# Fitting a Minibinder to a DNA Polymerase III Delta Subunit-like Protein

A surface that mixes exposed nonpolar side chains with charged ones poses a chemical problem: a binder must cover the greasy patches without stranding nearby charges away from water or a partner. The target here, a bacterial DNA polymerase III delta subunit-like C-terminal domain-containing protein, presents such a surface across its helices and a loop. All structures and binding outcomes below come from computation rather than experiment.

Target sequence: MKLLLLHGPAIETSRRKLQELKKQFNLDSVVVFDSEASAGQVVADFLTVPMFSEKRLIIWENPSEVFTLPTTNDQLPATMVLWFDREVDVKKWPGYEPLFFPEAKEVSVFPFLDFLAAKDQKAFLEMEKFKKAGFDIHYLLTMAFYLLRSLAVTPKNAPDFVRKKLARQRTRFSMEDVKNLYKDLLEIDFKIKSGLLEQSQAEFLLVNKFLK

Starting 64-residue minibinder: MKKLDLEGKTPEEKIEILKEYIDELIDDLEEGKIDDDEFDELDLYLIKHFDGDEAAEYFESIFD

Predicted starting complex, target first:
């Protein structure tokens, strides 16, 4: 059971994530509240203990008010998802894991990957653009795995300019380098998920591993 | 396809198993024991074990 906050301008993508989450629950265990619901109604439903310990999903779309869930031990009686049709200030909902859904054309990851592959310190500059746009380390890490996969094997159907770019990028990486970077990224991801590494530390390590 | 046995392992044991798998995968690719299509399939399998189904679905969605 967990607390999630889905927000950002890419509504189609965030709605798809909601549908994927709903598929993990029985239909009778999913409750959806809209913007007309009060925090009292939503909190009351959230605290309802199911008779047979069924897992439950509560979705609140465009919450009308900021609210606080009663603090308990580590057990959550349900999964709660706040969904917004826009970007919001996630600091207003502490304890929720935010998932930001950006417009693709507003922020491109490919300049960041190009600087990583060039071993260029400007990768830090591109990373700051992503932090300002609300992206987190998990997205950057996923895209770094994409880069390594592309350095090892050219993507199927890659356009000619991509093929030429990868050929140039590969002059800076041996297959031993690719292997070591894969292992480094695995360790960074594992440590974040295990609470052994903070996000800012992981961001620095990610870029720095490529710059070596 | 080689299956990884991660059941019952501690988090530290899992990461070391995955590191060894990566060593073998890249070595096999470089030595020609597997081709590009096999590498893509095995790499995706690794991502699923490493990040679980949620991360694998996310990773696949960014290629669409």

Each trial makes substitutions in the best design so far and is compared with it. Substituted residues always belong to the binder.

## Helix 1 and its neighbours

Let's talk about I22->K/D23->T. It is predicted to hurt binding. In helix 1, I22 rests against target Y182, K183 and L186, while D23 forms a salt bridge with target K183. The variant cannot be placed reliably, so its contacts are unknown. Adding a positive charge and removing a negative one beside target lysines plausibly causes repulsion.

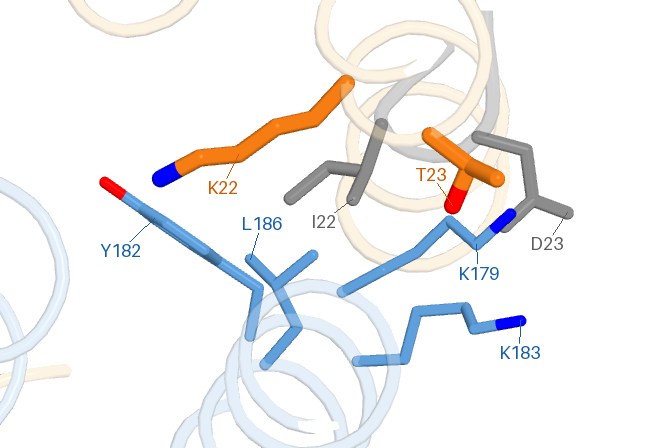
I22->K/D23->T overlaid on the earlier pose, with old side chains gray, new ones orange, and target K179, Y182, K183 and L186 blue. These views use one predicted model apiece and draw its polar contacts as dashes; the text goes by what most predictions agree on, which may be fewer bonds.

What I26->R/Y58->M does to predicted binding is weaken it. I26 in helix 1 touches target M175 and K179, and Y58 in helix 3 meets target Y139. No dependable complex emerges. Arginine may sit poorly beside the lysine, but the lost aromatic ring could also matter.

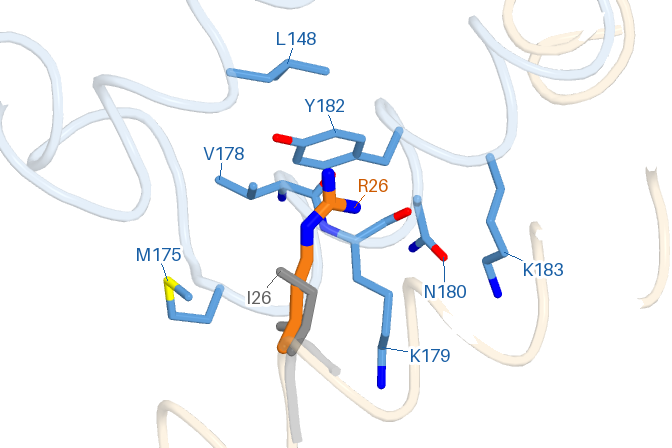
I26->R overlaid on the earlier pose, near target M175, V178, K179 and Y182.

The I22->Q/Y58->H variant is expected to bind more weakly than the best design so far. Its placement is uncertain. Both substitutions put more polar groups at packing positions, perhaps making poorer partners for target Y182 and Y139.

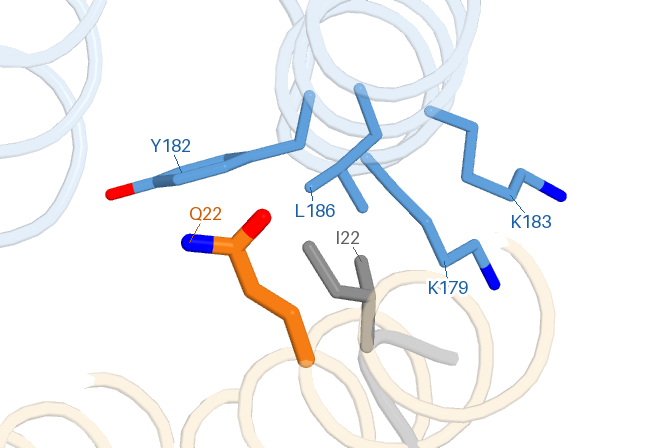
I22->Q overlaid on the earlier pose, near target Y182, K183 and L186.

In the D23->E/I26->K/D43->V variant, modelled recognition of the target is poorer. D43 in helix 2 makes a salt bridge to target R149 and a hydrogen bond to target Y182, neither of which a valine side chain can supply. K26 would also bring positive charge toward target K179. Without a trustworthy pose, both explanations remain tentative.

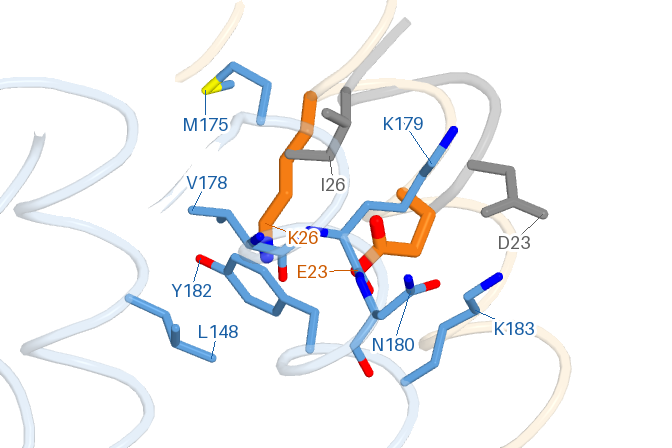
I26->K/D23->E overlaid on the earlier pose, near target M175, K179 and K183.

Predicted binding after I22->M/F39->I/F59->Q is weaker. F39 in helix 2 covers target A152 and V153, and F59 in helix 3 lies against target T142 and Y146. The new arrangement is unresolved, but removing both rings while reshaping position 22 may loosen packing on all three binder helices.

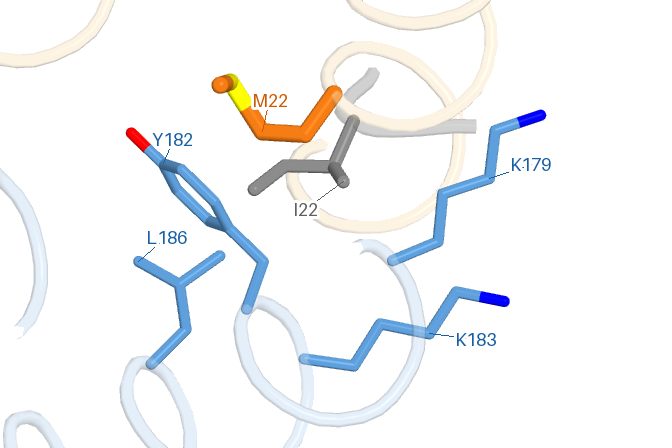
I22->M beside target K179, Y182, K183 and L186.

## Helices 1 and 2, from the target loop to the far helix

Consider L29->S, which hurts computed binding. L29, late in helix 1, contacts V153 in the target loop. The variant has no well-defined placement. Small, polar serine probably gives up a nonpolar contact that this particular design relies on, and it also favors helices less than leucine does.

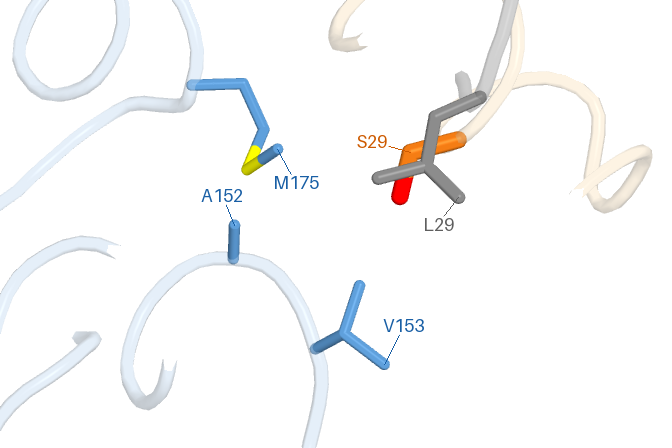
L29->S beside target A152, V153 and M175.

The predicted effect of I22->V/D23->Y/E54->D is to weaken binding. Valine shortens the side chain facing target Y182, and tyrosine cannot keep the salt bridge to target K183. E54 in helix 3 has no steady target contact to lose. The pose is uncertain, and the three effects cannot be separated.

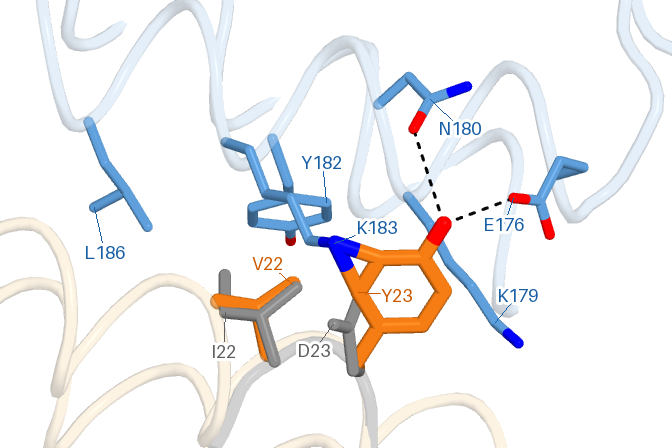
D23->Y/I22->V beside target K179, Y182, K183 and L186.

The D36->W/F50->L variant is expected to show weaker binding. In helix 2, D36 touches target V153, while F50 reaches target F145, L186 and D189. Either the added bulk at 36 or the altered shape at 50 could be responsible, and no reliable structure distinguishes them.

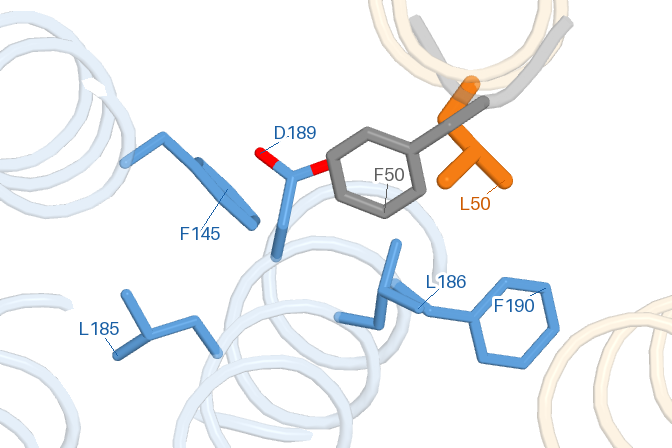
F50->L overlaid on the earlier pose, near target F145, L186 and D189.

In the D27->A/L29->I variant, predicted recognition is poorer than in the best design so far. Alanine removes the carboxylate that pairs with target K179, and isoleucine changes the branching next to target V153. Either may contribute, though the new contacts are undetermined.

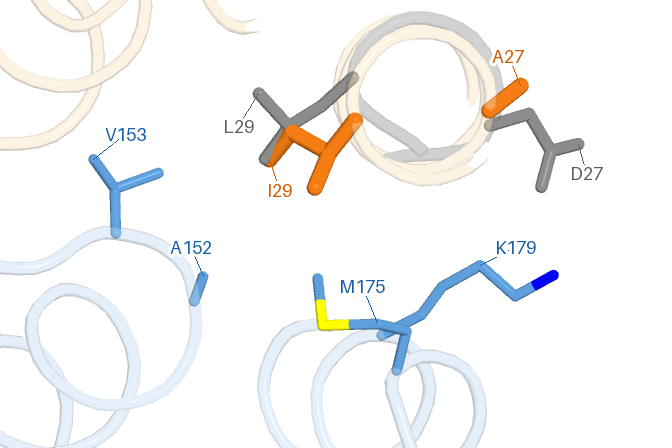
L29->I/D27->A beside target A152, V153, M175 and K179.

Computed binding after F39->D is weaker, and the variant finds no convincing position. An acid replaces the ring that covers target A152 and V153. The likely cost is lost packing, together with a charge that these nonpolar side chains cannot satisfy.

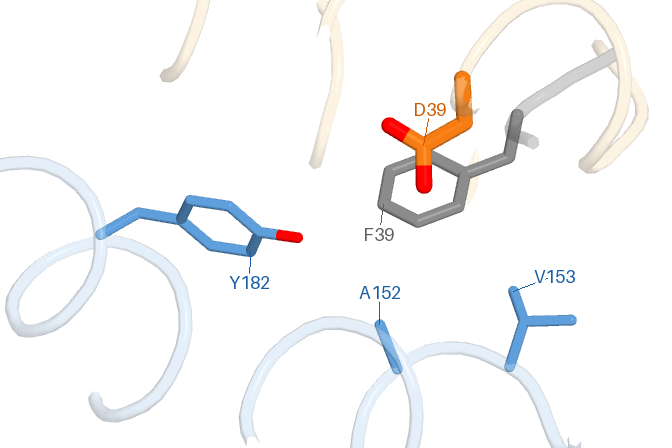
F39->D overlaid on the earlier pose, near target A152, V153 and Y182.

Let's turn to K19->R/L29->I. It is predicted to hurt binding. K19 in helix 1 lies along target K183 and pairs with target E187. Both substitutions conserve chemistry, which suggests a problem of shape, although the geometry is unresolved. L29->I appears in two weaker variants but is never tested alone.

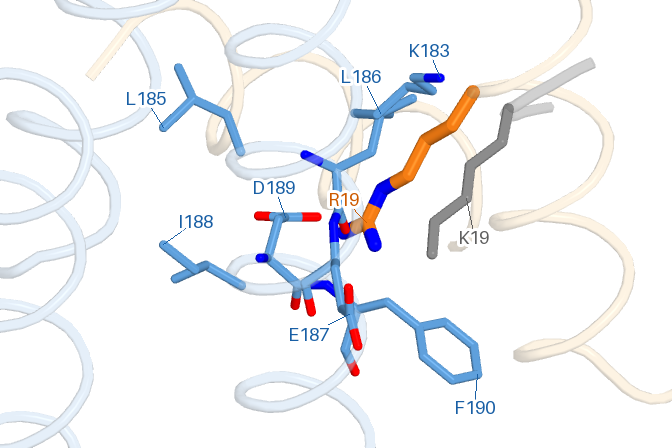
K19->R overlaid on the earlier pose, near target K183, L186 and E187.

What D36->K/E57->N does to modelled binding is weaken it. D36 touches target V153, whereas E57 in helix 3 has no lasting target partner. No secure pose results. A less negative binder may be less attracted to this lysine-rich site.

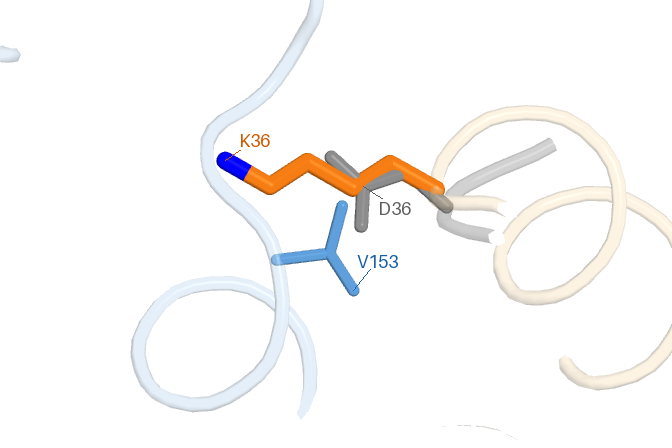
D36->K beside target V153.

The D40->R variant is expected to bind far more strongly than the best design so far, which until now is the start. D40 in helix 2 forms a salt bridge with target R149. Arginine instead lies against target V153 and K156 and hydrogen-bonds to the backbone of target T154. Its length and hydrogen-bond donors apparently suit the loop, outweighing the loss of that bridge, the one between D37 and target K156, and the contact of I22 with target L186. Local fit thus seems to matter more here than net charge. D40->R is carried forward.

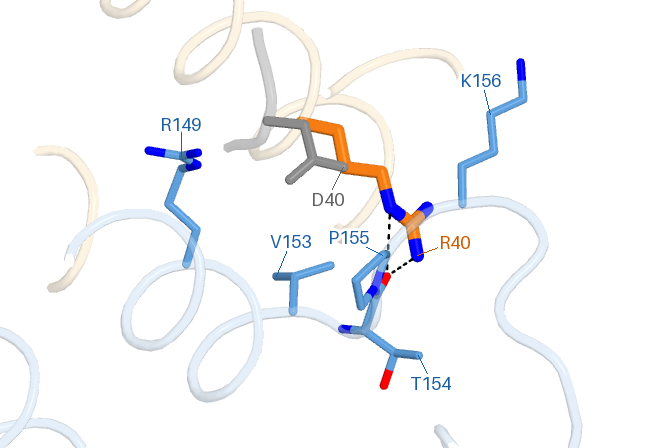
D40->R beside target R149, V153, T154 and K156.

## The surface around target F145 and L186

In the I15->L/D51->L variant, predicted recognition is greatly improved, and both substitutions are kept. L15 in helix 1 touches target L186, E187 and F190, just as isoleucine does. At the end of helix 2, D51 touches target K23 in the preceding model, whereas L51 settles against target T142 and F145. Elsewhere, D23 gains a salt bridge to target K179, and R40 shifts its packing from target K156 to R149. Replacing an acid with leucine beside an aromatic ring plausibly buries more nonpolar surface, but neither substitution is isolated.

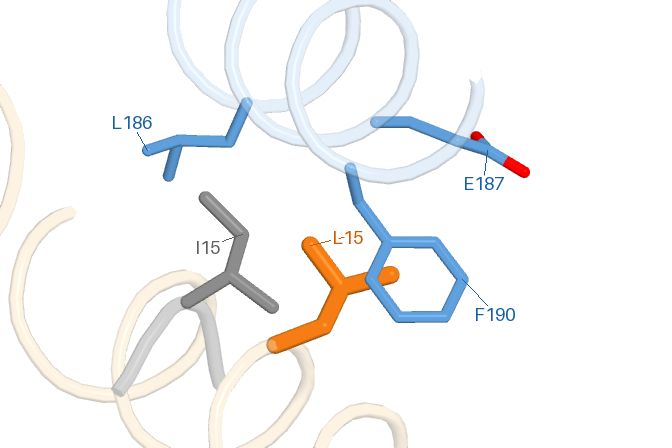
I15->L beside target L186, E187 and F190.

Predicted binding after L18->F/F50->A/F59->M is stronger, so all three are carried forward. F18 in helix 1 retains contact with target L186. A50 gives up the ring's packing against target F145, L186 and D189, but makes a backbone hydrogen bond with target K193. M59 preserves contacts with target T142, F145 and Y146, adding packing and a backbone hydrogen bond with target R149. That arginine loses its contacts with binder R40 and its salt bridge with binder D43. Redistributing bulk may let the helices seat better, since I26 now reaches target Y182 and A55 reaches target T142. The credit belongs to the set.

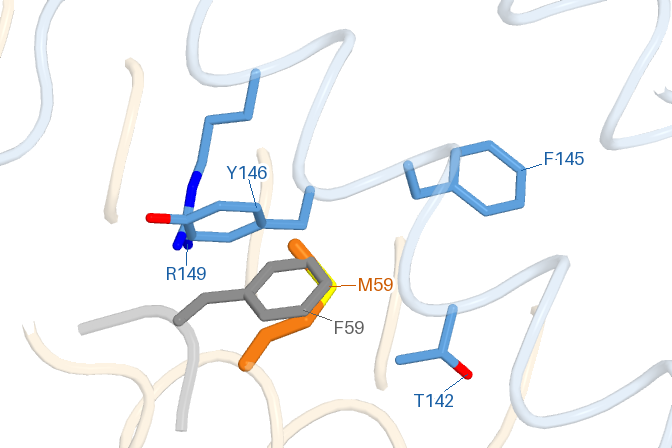
F59->M beside target T142, F145, Y146 and R149.

## The rim of the interface

Let's talk about L44->E/D64->F. It leaves predicted binding about the same and is not kept. L44 in helix 2 only grazes target R149, and glutamate finds no steady partner. Terminal D64 brushes target P155, while phenylalanine packs against target F110, P159 and V162. Binder D43 and E60 also gain salt bridges to target R149. The contacts do not explain why these additions bring no benefit.

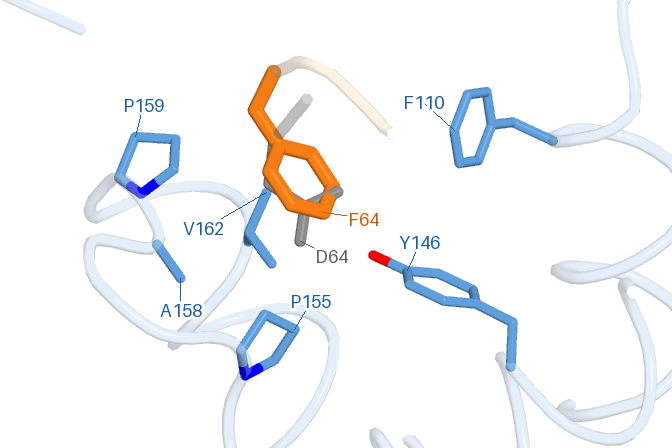
D64->F beside target F110, P155, P159 and V162.

What L29->A does to computed binding is leave it essentially as is, so leucine stays. Alanine loses the contacts with target A152 and V153, and some packing by I26 and R40 disappears too. This contrasts with the earlier L29->S. The remodelled interface may depend less on this position, or alanine may support the helix better than serine.

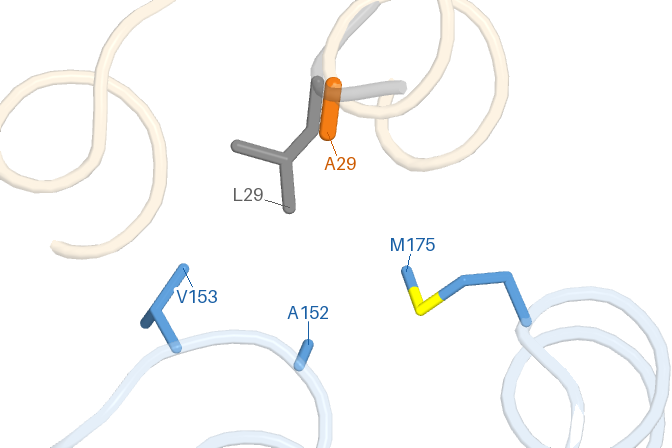
L29->A beside target A152, V153 and M175.

The P11->L variant is expected to bind on par with the best design so far and is not adopted. Proline at the start of helix 1 already touches target F190. Leucine also reaches target K193, a peripheral contact that seems to add little.

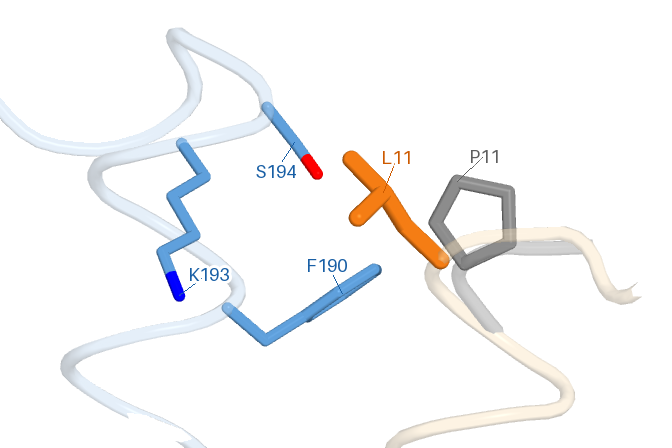
P11->L beside target F190, K193 and S194.

## The whole interface

The best design overall carries I15->L/L18->F/D40->R/F50->A/D51->L/F59->M and is predicted to bind far better than the start.

Final sequence: MKKLDLEGKTPEEKLEIFKEYIDELIDDLEEGKIDDDEFRELDLYLIKHALGDEAAEYMESIFD

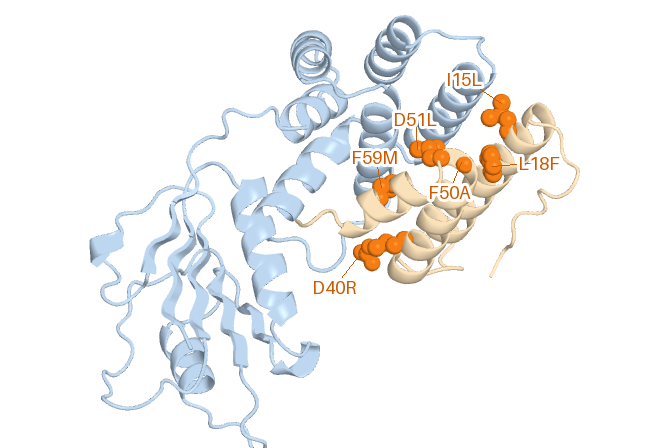
The final complex, with the target pale blue, the binder pale orange, and side chains that differ from the start as orange spheres.

The predictions favor a broad nonpolar face on the binder. L15 and F18 cover target L186, I22 and I26 meet target Y182, and F39 covers target A152 and V153. L51 and flexible M59 lie against target F145, with a small alanine at 50. The support for most of these choices comes from combined substitutions.

Among polar residues, the clearest preference is arginine at 40, which reaches the backbone of the target loop. The favored design also keeps K19 opposite target E187, acids at 23 and 27 facing the target's K179 and K183 patch, and D43 hydrogen-bonded to target Y182.

The predictions disfavor aspartate at 39 and serine at 29, at least in the starting design, and less directly argue against polar or positive residues at 22 and 26. Larger nonpolar side chains at 11 and 64 add contacts in the variants tried, but no clear gain in predicted binding.